# Substitutions in a nanobody against an HMA domain-containing protein

The target is an HMA domain-containing protein from Hyphomicrobiales: MGRRRLLQPSLWDIAAMCSCQQHSGTANSTSAPKDAISFRVEDMTCGHCAGTIKKAIEGQLPGSAVTADPASKLVSVVGAADFSAIKSIVTGAGYTPSPDRVS

The starting nanobody, numbered sequentially along its chain, is: QVQLVETGGGLVQPGGSLRLSCTASGFDFDIYAMNWVRQAPGKGLEWLSRIGAAGQNPKYADSVKGRFTISRDNAKNTLYLQMNSLQPDDTAVYFCARNNLLRGGGLSSLDSWGQGTQVTVSS

Structure prediction before any mutation:
Amino acid sequence: MGRRRLLQPSLWDIAAMCSCQQHSGTANSTSAPKDAISFRVEDMTCGHCAGTIKKAIEGQLPGSAVTADPASKLVSVVGAADFSAIKSIVTGAGYTPSPDRVS
Amino acid sequence: QVQLVETGGGLVQPGGSLRLSCTASGFDFDIYAMNWVRQAPGKGLEWLSRIGAAGQNPKYADSVKGRFTISRDNAKNTLYLQMNSLQPDDTAVYFCARNNLLRGGGLSSLDSWGQGTQVTVSS
């Protein structure tokens, strides 16, 4: 346990963290039509993370619409055809997208 | 225009500490993972650290692990590097750099760089 065990859980973790339970809502589940690219992001832990991923994809792929659900870890993208580009955007934001799409 | 401006460099004695700042403008800072990279005199670029857009998943090169701490404050559009236990081999120009959202990870995926701030560790 040496000095490296000094992982200090403190109030600064709370101020900068993405782990709080937010009102993410479940209304976003309606955006998974058959044309959607869906994939998992296991490190999307809260609504702020989901919002970051949504903002990154929609900003780089104009015309796309993104639903991201931290409870299910599922991200669905409508209006984009290139899963490889979507993965690069999510990775570039510092999240880990699943290597294969769910749908 | 994307702008990244590093500050906080200077002259410090061995064993000393410095905190670098990188202020971002011209883009949406809170959707990009951010990195620190340095270049010692006469040497190539050395990647040091990366932090996710929301402050998650900090990563470090072995050469600085345990001595340097990356952090960010998205409300201030600012990236930080706390550098402790500095040694003469840490003398370099330090750059902050933004991940390219369309190319993914790796050093070659860094698409925007600051001008750098000089850190000199010398007695």
């Amino acid at each position: 346990m040496g000095r490296r065990r000094l992982l200090q859980p403190s109030l600064w973790d709370i101020a900068a963290m993405c782990s709080c339970q937010q009102h993410s809502g479940t209304a976003n589940s309606t955006s998974a039509p058959k044309d959607a690219i869906s994939f998992r992001v296991e490190d999307m832990t809260c609504g702020h993370c989901a919002g970051t991923i949504k903002k990154a994809i929609e900003g780089q792929l104009p015309g796309s619409a993104v639903t991201a659900d931290p409870a299910s870890k599922l991200v669905s993208v409508v209006g984009a055809a290139d899963f490889s580009a979507i993965k690069s955007i999510v990775t570039g934001a510092g999240y880990t997208p699943s290597p294969d799409r769910v749908s | 225009q994307v702008q990244l401006v590093e500050t906080g460099g200077g002259l410090v004695q061995p064993g000393g500490s410095l905190r670098l700042s990188c202020t971002a403008s011209g883009f949406d800072f809170d959707i990009y993972a951010m990195n620190w990279v340095r270049q010692a005199p006469g040497k190539g670029l050395e990647w040091l650290s990366r932090i996710g857009a929301a402050g998650q998943n900090p990563k470090y090169a072995d050469s600085v692990k345990g001595r340097f701490t990356i952090s960010r404050d998205n409300a201030k559009n600012t990236l930080y590097l706390q550098m402790n236990s500095l040694q003469p081999d840490d003398t370099a120009v330090y750059f902050c750099a933004r991940n390219n959202l369309l190319r993914g990870g790796g050093l070659s995926s860094l698409d925007s760089w600051g001008q750098g701030t000089q850190v000199t560790v010398s007695s």

Every structure here is computed, and every binding outcome is inferred from those predictions rather than measured.

## A53R

Our first candidate puts arginine in place of the binder's A53, in CDR2, and predicted binding is reduced. A small side chain becomes long and positively charged, but neither version settles reliably on the target, so we have no contacts to explain the loss. The starting design remains our best so far, the incumbent.

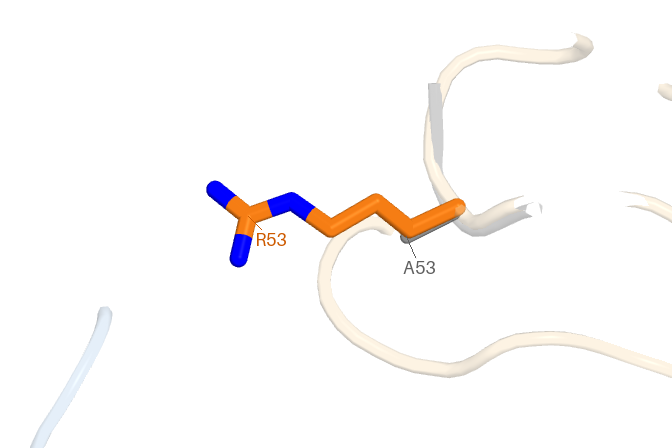
A53R, with the old binder laid onto the new pose, the old side chain gray and the new one orange; target residues, blue in close-ups, are too distant to appear. Throughout, dashed lines are the polar contacts of just the one model drawn; the discussion ignores those that don't recur across predictions.

## L102N

In CDR3, the substitution L102N leaves predicted binding essentially unchanged. The polar asparagine just grazes the target's S88 and I89, while the incumbent offers no dependable placement of leucine for comparison. We keep L102.

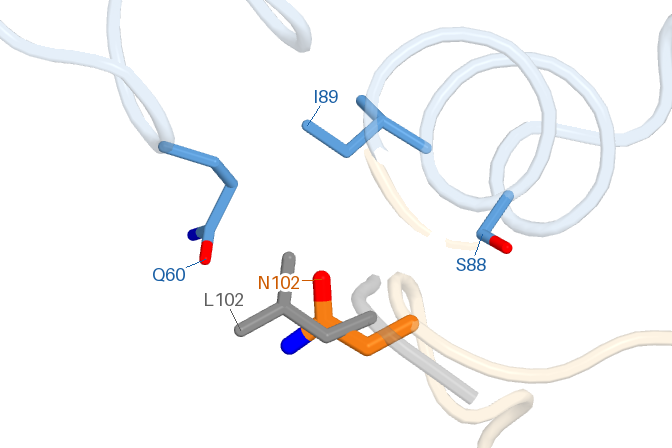
L102N, with target residues Q60, S88 and I89.

## A33L

With A33L, in CDR1, the candidate is less likely to bind, by the model. Leucine adds hydrophobic bulk, but the docking is uncertain both before and after, so the cause stays open. Alanine stays.

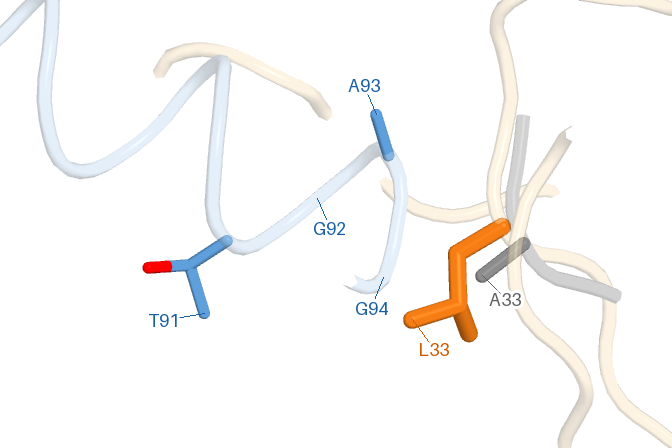
A33L, with target residues T91, G92, A93 and G94.

## G52Y

Back in CDR2, G52Y reduces predicted binding. A large aromatic ring may need room that glycine does not, although without a trustworthy pose for either version this is only an inference. The starting design is still the incumbent.

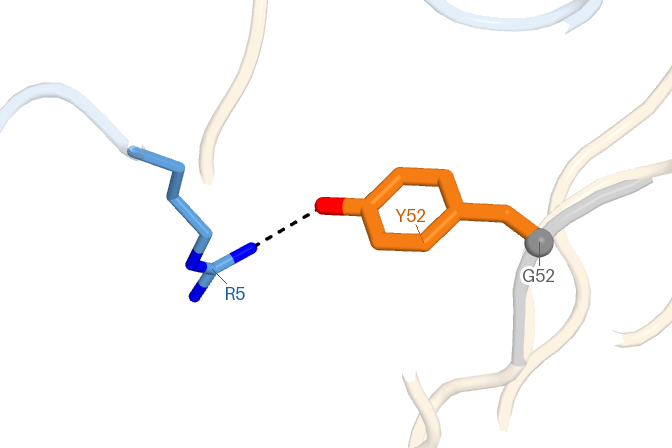
G52Y, with the old binder laid onto the new pose and the target's R5 drawn.

## A54L

Two positions along CDR2, A54L improves predicted binding. Where the incumbent has no settled placement, this candidate rests its leucine against H48, C49 and T52, on a helical part of the target. Plausibly, the longer nonpolar side chain covers a surface that alanine cannot reach. We carry A54L forward.

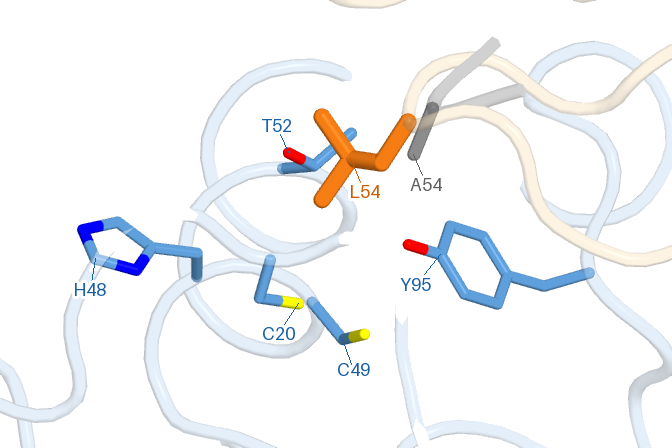
A54L, with target residues C20, H48, C49, T52 and Y95.

## L107M

The CDR3 substitution L107M makes the nanobody more likely to bind, by the model. A branched hydrophobic side chain gives way to a more flexible one, yet neither keeps a consistent contact with the target. The contacts leave this gain unexplained, and M107 joins L54 in the incumbent.

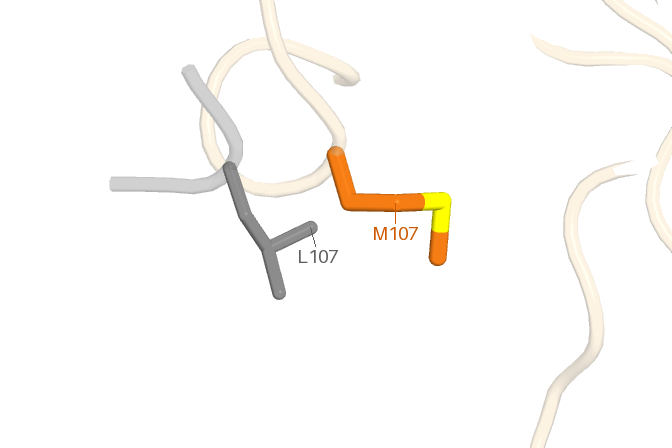
L107M, with no target residue near enough to draw.

## G105P

Next comes G105P, also in CDR3, and predicted binding is reduced. Glycine only brushes the target's T91, whereas proline sits against it, so here a fuller contact accompanies a poorer result. Proline restricts the backbone and removes its amide hydrogen, which may cost the loop more than the contact returns. We keep the incumbent.

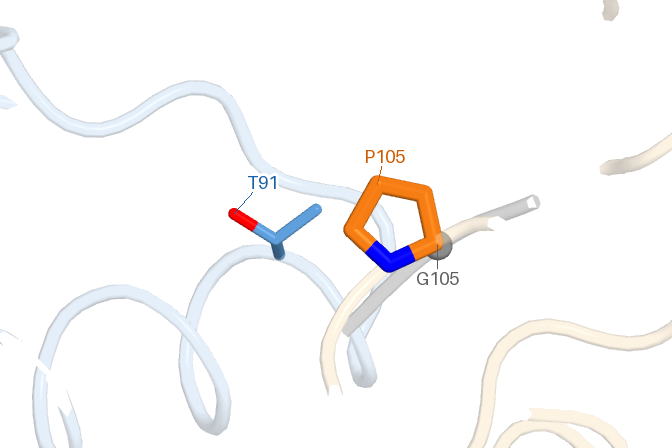
G105P, beside the target's T91.

## N99L

With N99L, near the start of CDR3, predicted binding is greatly improved. Both asparagine and leucine lie against the target's G92. Glycine has no side chain and leaves a shallow patch on a helix, which leucine may cover more favorably than an amide that must shed water.

The neighbors shift too. The binder's Y32 now meets the target's Q60. The binder's L101 leaves Q60 and G92, gives up a backbone hydrogen bond with I89, and settles against S88 and T91. The gain may therefore reflect this rearrangement as well as the local chemistry. N99L goes into the incumbent.

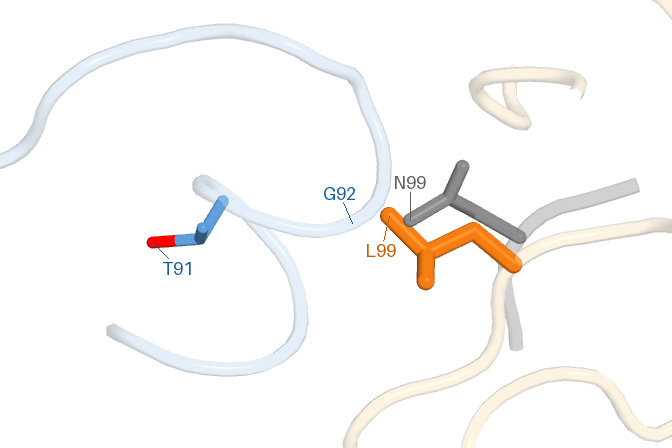
N99L, with target residues T91 and G92.

## S108E

The candidate carrying S108E, in CDR3, is less likely to bind, by the model. Glutamate adds length and a negative charge, but neither it nor serine engages the target steadily, so the contacts offer no reason. Serine stays.

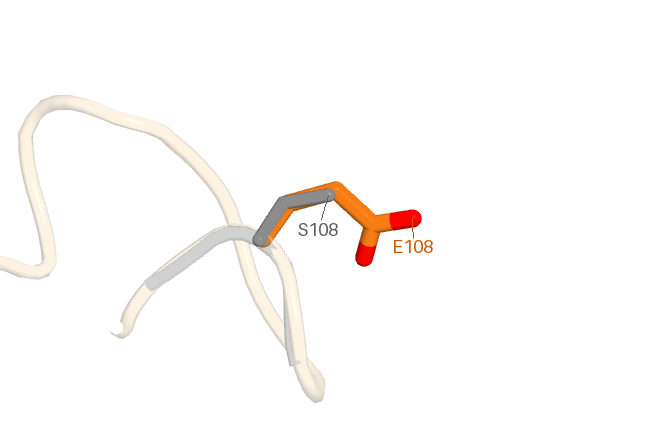
S108E, with no target residue within drawing distance.

## L54H

Returning to CDR2, we find that L54H reduces predicted binding. Leucine lies across the target's H48, C49 and T52, while histidine touches only H48, to which it also makes a hydrogen bond. The patch seems to suit an aliphatic side chain better than a polar ring, even one that finds a partner. We retain L54.

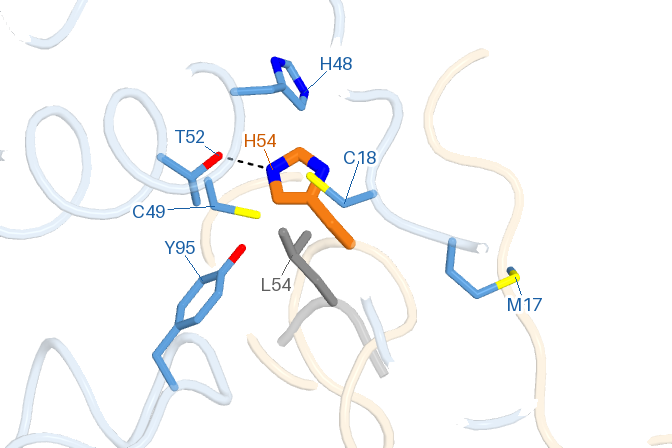
L54H, with target residues including H48, C49 and T52.

## G52I

The CDR2 substitution G52I makes the nanobody far less likely to bind, by the model. In the incumbent, glycine lightly touches the target's A93 and G94; with isoleucine, the complex no longer has a reliable arrangement. Since tyrosine also fares poorly here, the position probably needs glycine's small size or its backbone freedom. G52 stays.

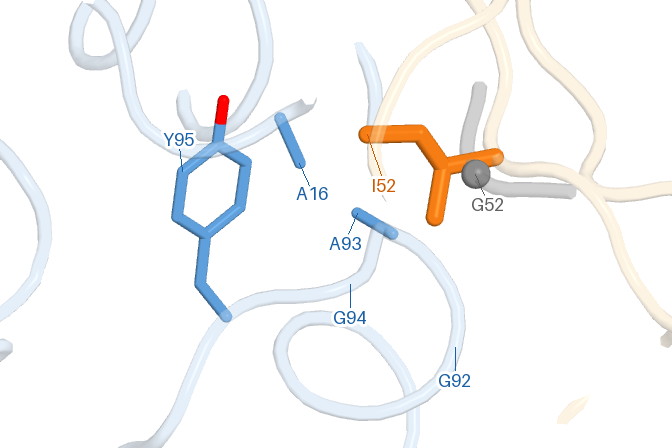
G52I, with target residues A16, G92, A93, G94 and Y95.

## L102Y

In CDR3, L102Y sharply reduces predicted binding. Leucine nestles against the target's helical residues A85, S88 and I89. Tyrosine keeps A85 and I89 and reaches L61, but loses S88, and the binder's Y32 also parts from the target's Q60. The larger ring may fit this site poorly enough to disturb CDR1 as well. The incumbent stands.

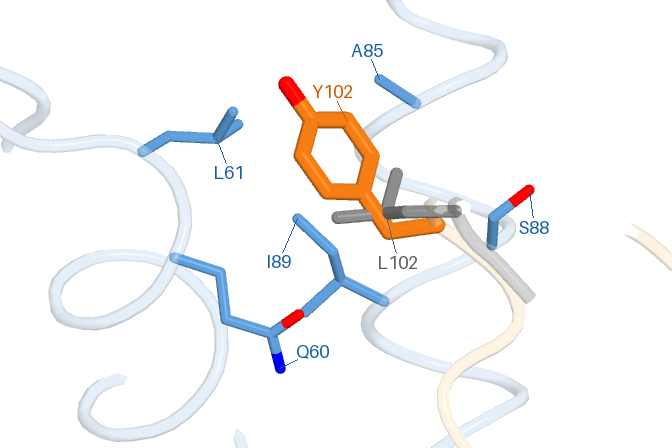
L102Y, with target residues Q60, L61, A85, S88 and I89.

## G105Q

Now we take G105Q, in CDR3, and predicted binding is improved. Neither glutamine nor the incumbent's glycine holds a lasting contact with the target, so no direct interaction accounts for this. Unlike proline, glutamine keeps an ordinary backbone, and it might favor a useful loop shape. We carry G105Q forward.

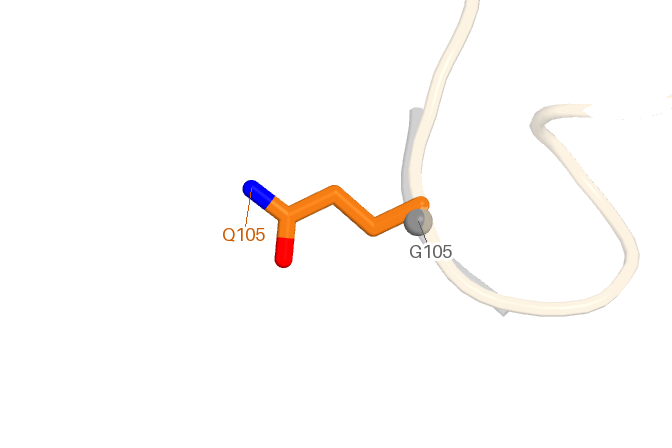
G105Q, with the old binder laid onto the new pose and no target residue close enough to show.

## L101N

With the CDR3 substitution L101N, the candidate is much less likely to bind, by the model. Leucine spans the target's S88 and T91, whereas asparagine holds only S88. Elsewhere, the binder's L54 regains a contact with the target's C49 that the incumbent has by now lost, but this does not compensate. Leucine and asparagine are similar in size, which suggests that nonpolar character matters here. We keep L101.

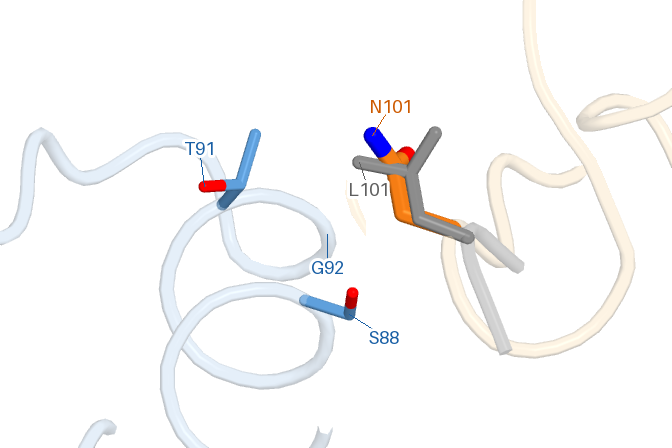
L101N, with target residues S88, T91 and G92.

## G55Y

In CDR2, G55Y greatly reduces predicted binding. Glycine has no persistent target contact, yet replacing it with tyrosine leaves the docking uncertain. Perhaps glycine permits a turn that positions its neighbors, or perhaps the ring has no room. The incumbent is unchanged.

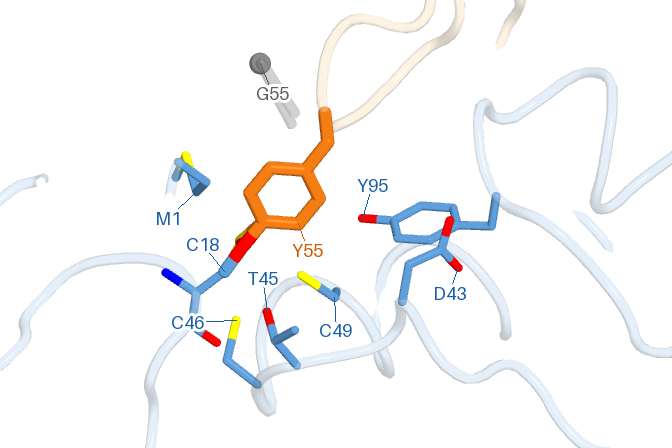
G55Y, with target residues including D43, T45, C46, C49 and Y95.

## L54H with Q105 in place

Here L54H is made on the incumbent that carries Q105, and predicted binding is again reduced. This time histidine preserves leucine's contacts with the target's H48 and T52 and adds a hydrogen bond to T52. Lost contacts therefore cannot explain both histidine results. A cost for partly burying a polar ring would fit both, and leucine stays.

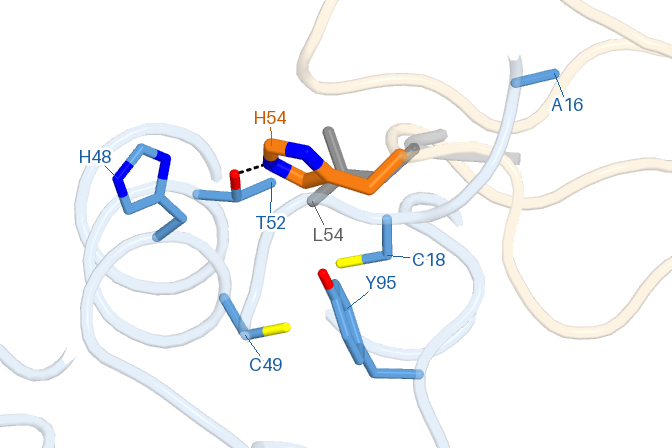
L54H, with target residues including H48, C49, T52 and Y95.

## The design with A54L, N99L, G105Q and L107M

Our last incumbent is the best design overall. It is far more likely to bind than the starting nanobody, by the model, and its interface is predicted with confidence.

Its sequence is: QVQLVETGGGLVQPGGSLRLSCTASGFDFDIYAMNWVRQAPGKGLEWLSRIGALGQNPKYADSVKGRFTISRDNAKNTLYLQMNSLQPDDTAVYFCARLNLLRGQGMSSLDSWGQGTQVTVSS

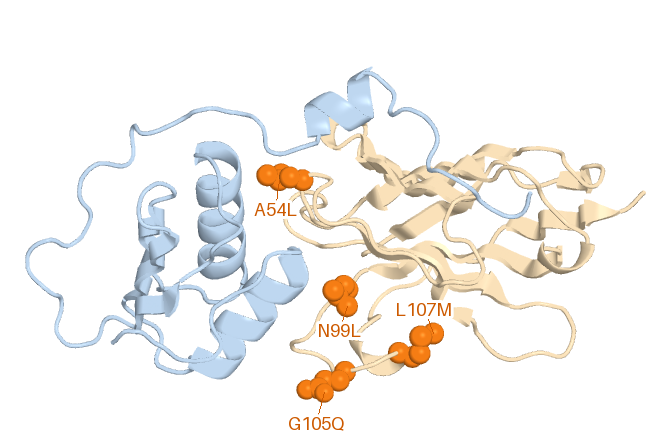
The whole final complex, with the target pale blue, the binder pale orange and the side chains that differ from the start as orange spheres.

## What this target wants from a binder

The predictions favor leucines laid against the target's helical surfaces. In CDR2, the binder's L54 covers H48 and T52. In CDR3, L99 covers the target's G92, L101 spans S88 and T91, and L102 fits against A85, S88 and I89.

Other modelled contacts surround these. In CDR1, the binder's D30 forms a salt bridge with the target's K55, I31 leans on K55 and A56, and Y32 meets Q60. The binder's A33 and A53 make backbone-to-backbone hydrogen bonds with the target's G92 and A93, respectively, a close approach that may favor small side chains. In CDR2, Q56 hydrogen-bonds to the target's Y95 and the backbone of A93 and G94, while N57 does so with D43 and the backbone of G94. Apart from the alanines, these positions go untested.

Away from direct contact, the predictions prefer Q105 and M107 in the binder, for reasons that remain unclear. They disfavor bulk at G52 and G55, proline at 105, glutamate at 108, tyrosine at 102, and the polar alternatives seen at 54, 99 and 101. Above all, they favor medium-sized nonpolar side chains on the target's helices, with the binder's G52 and G55 left in place.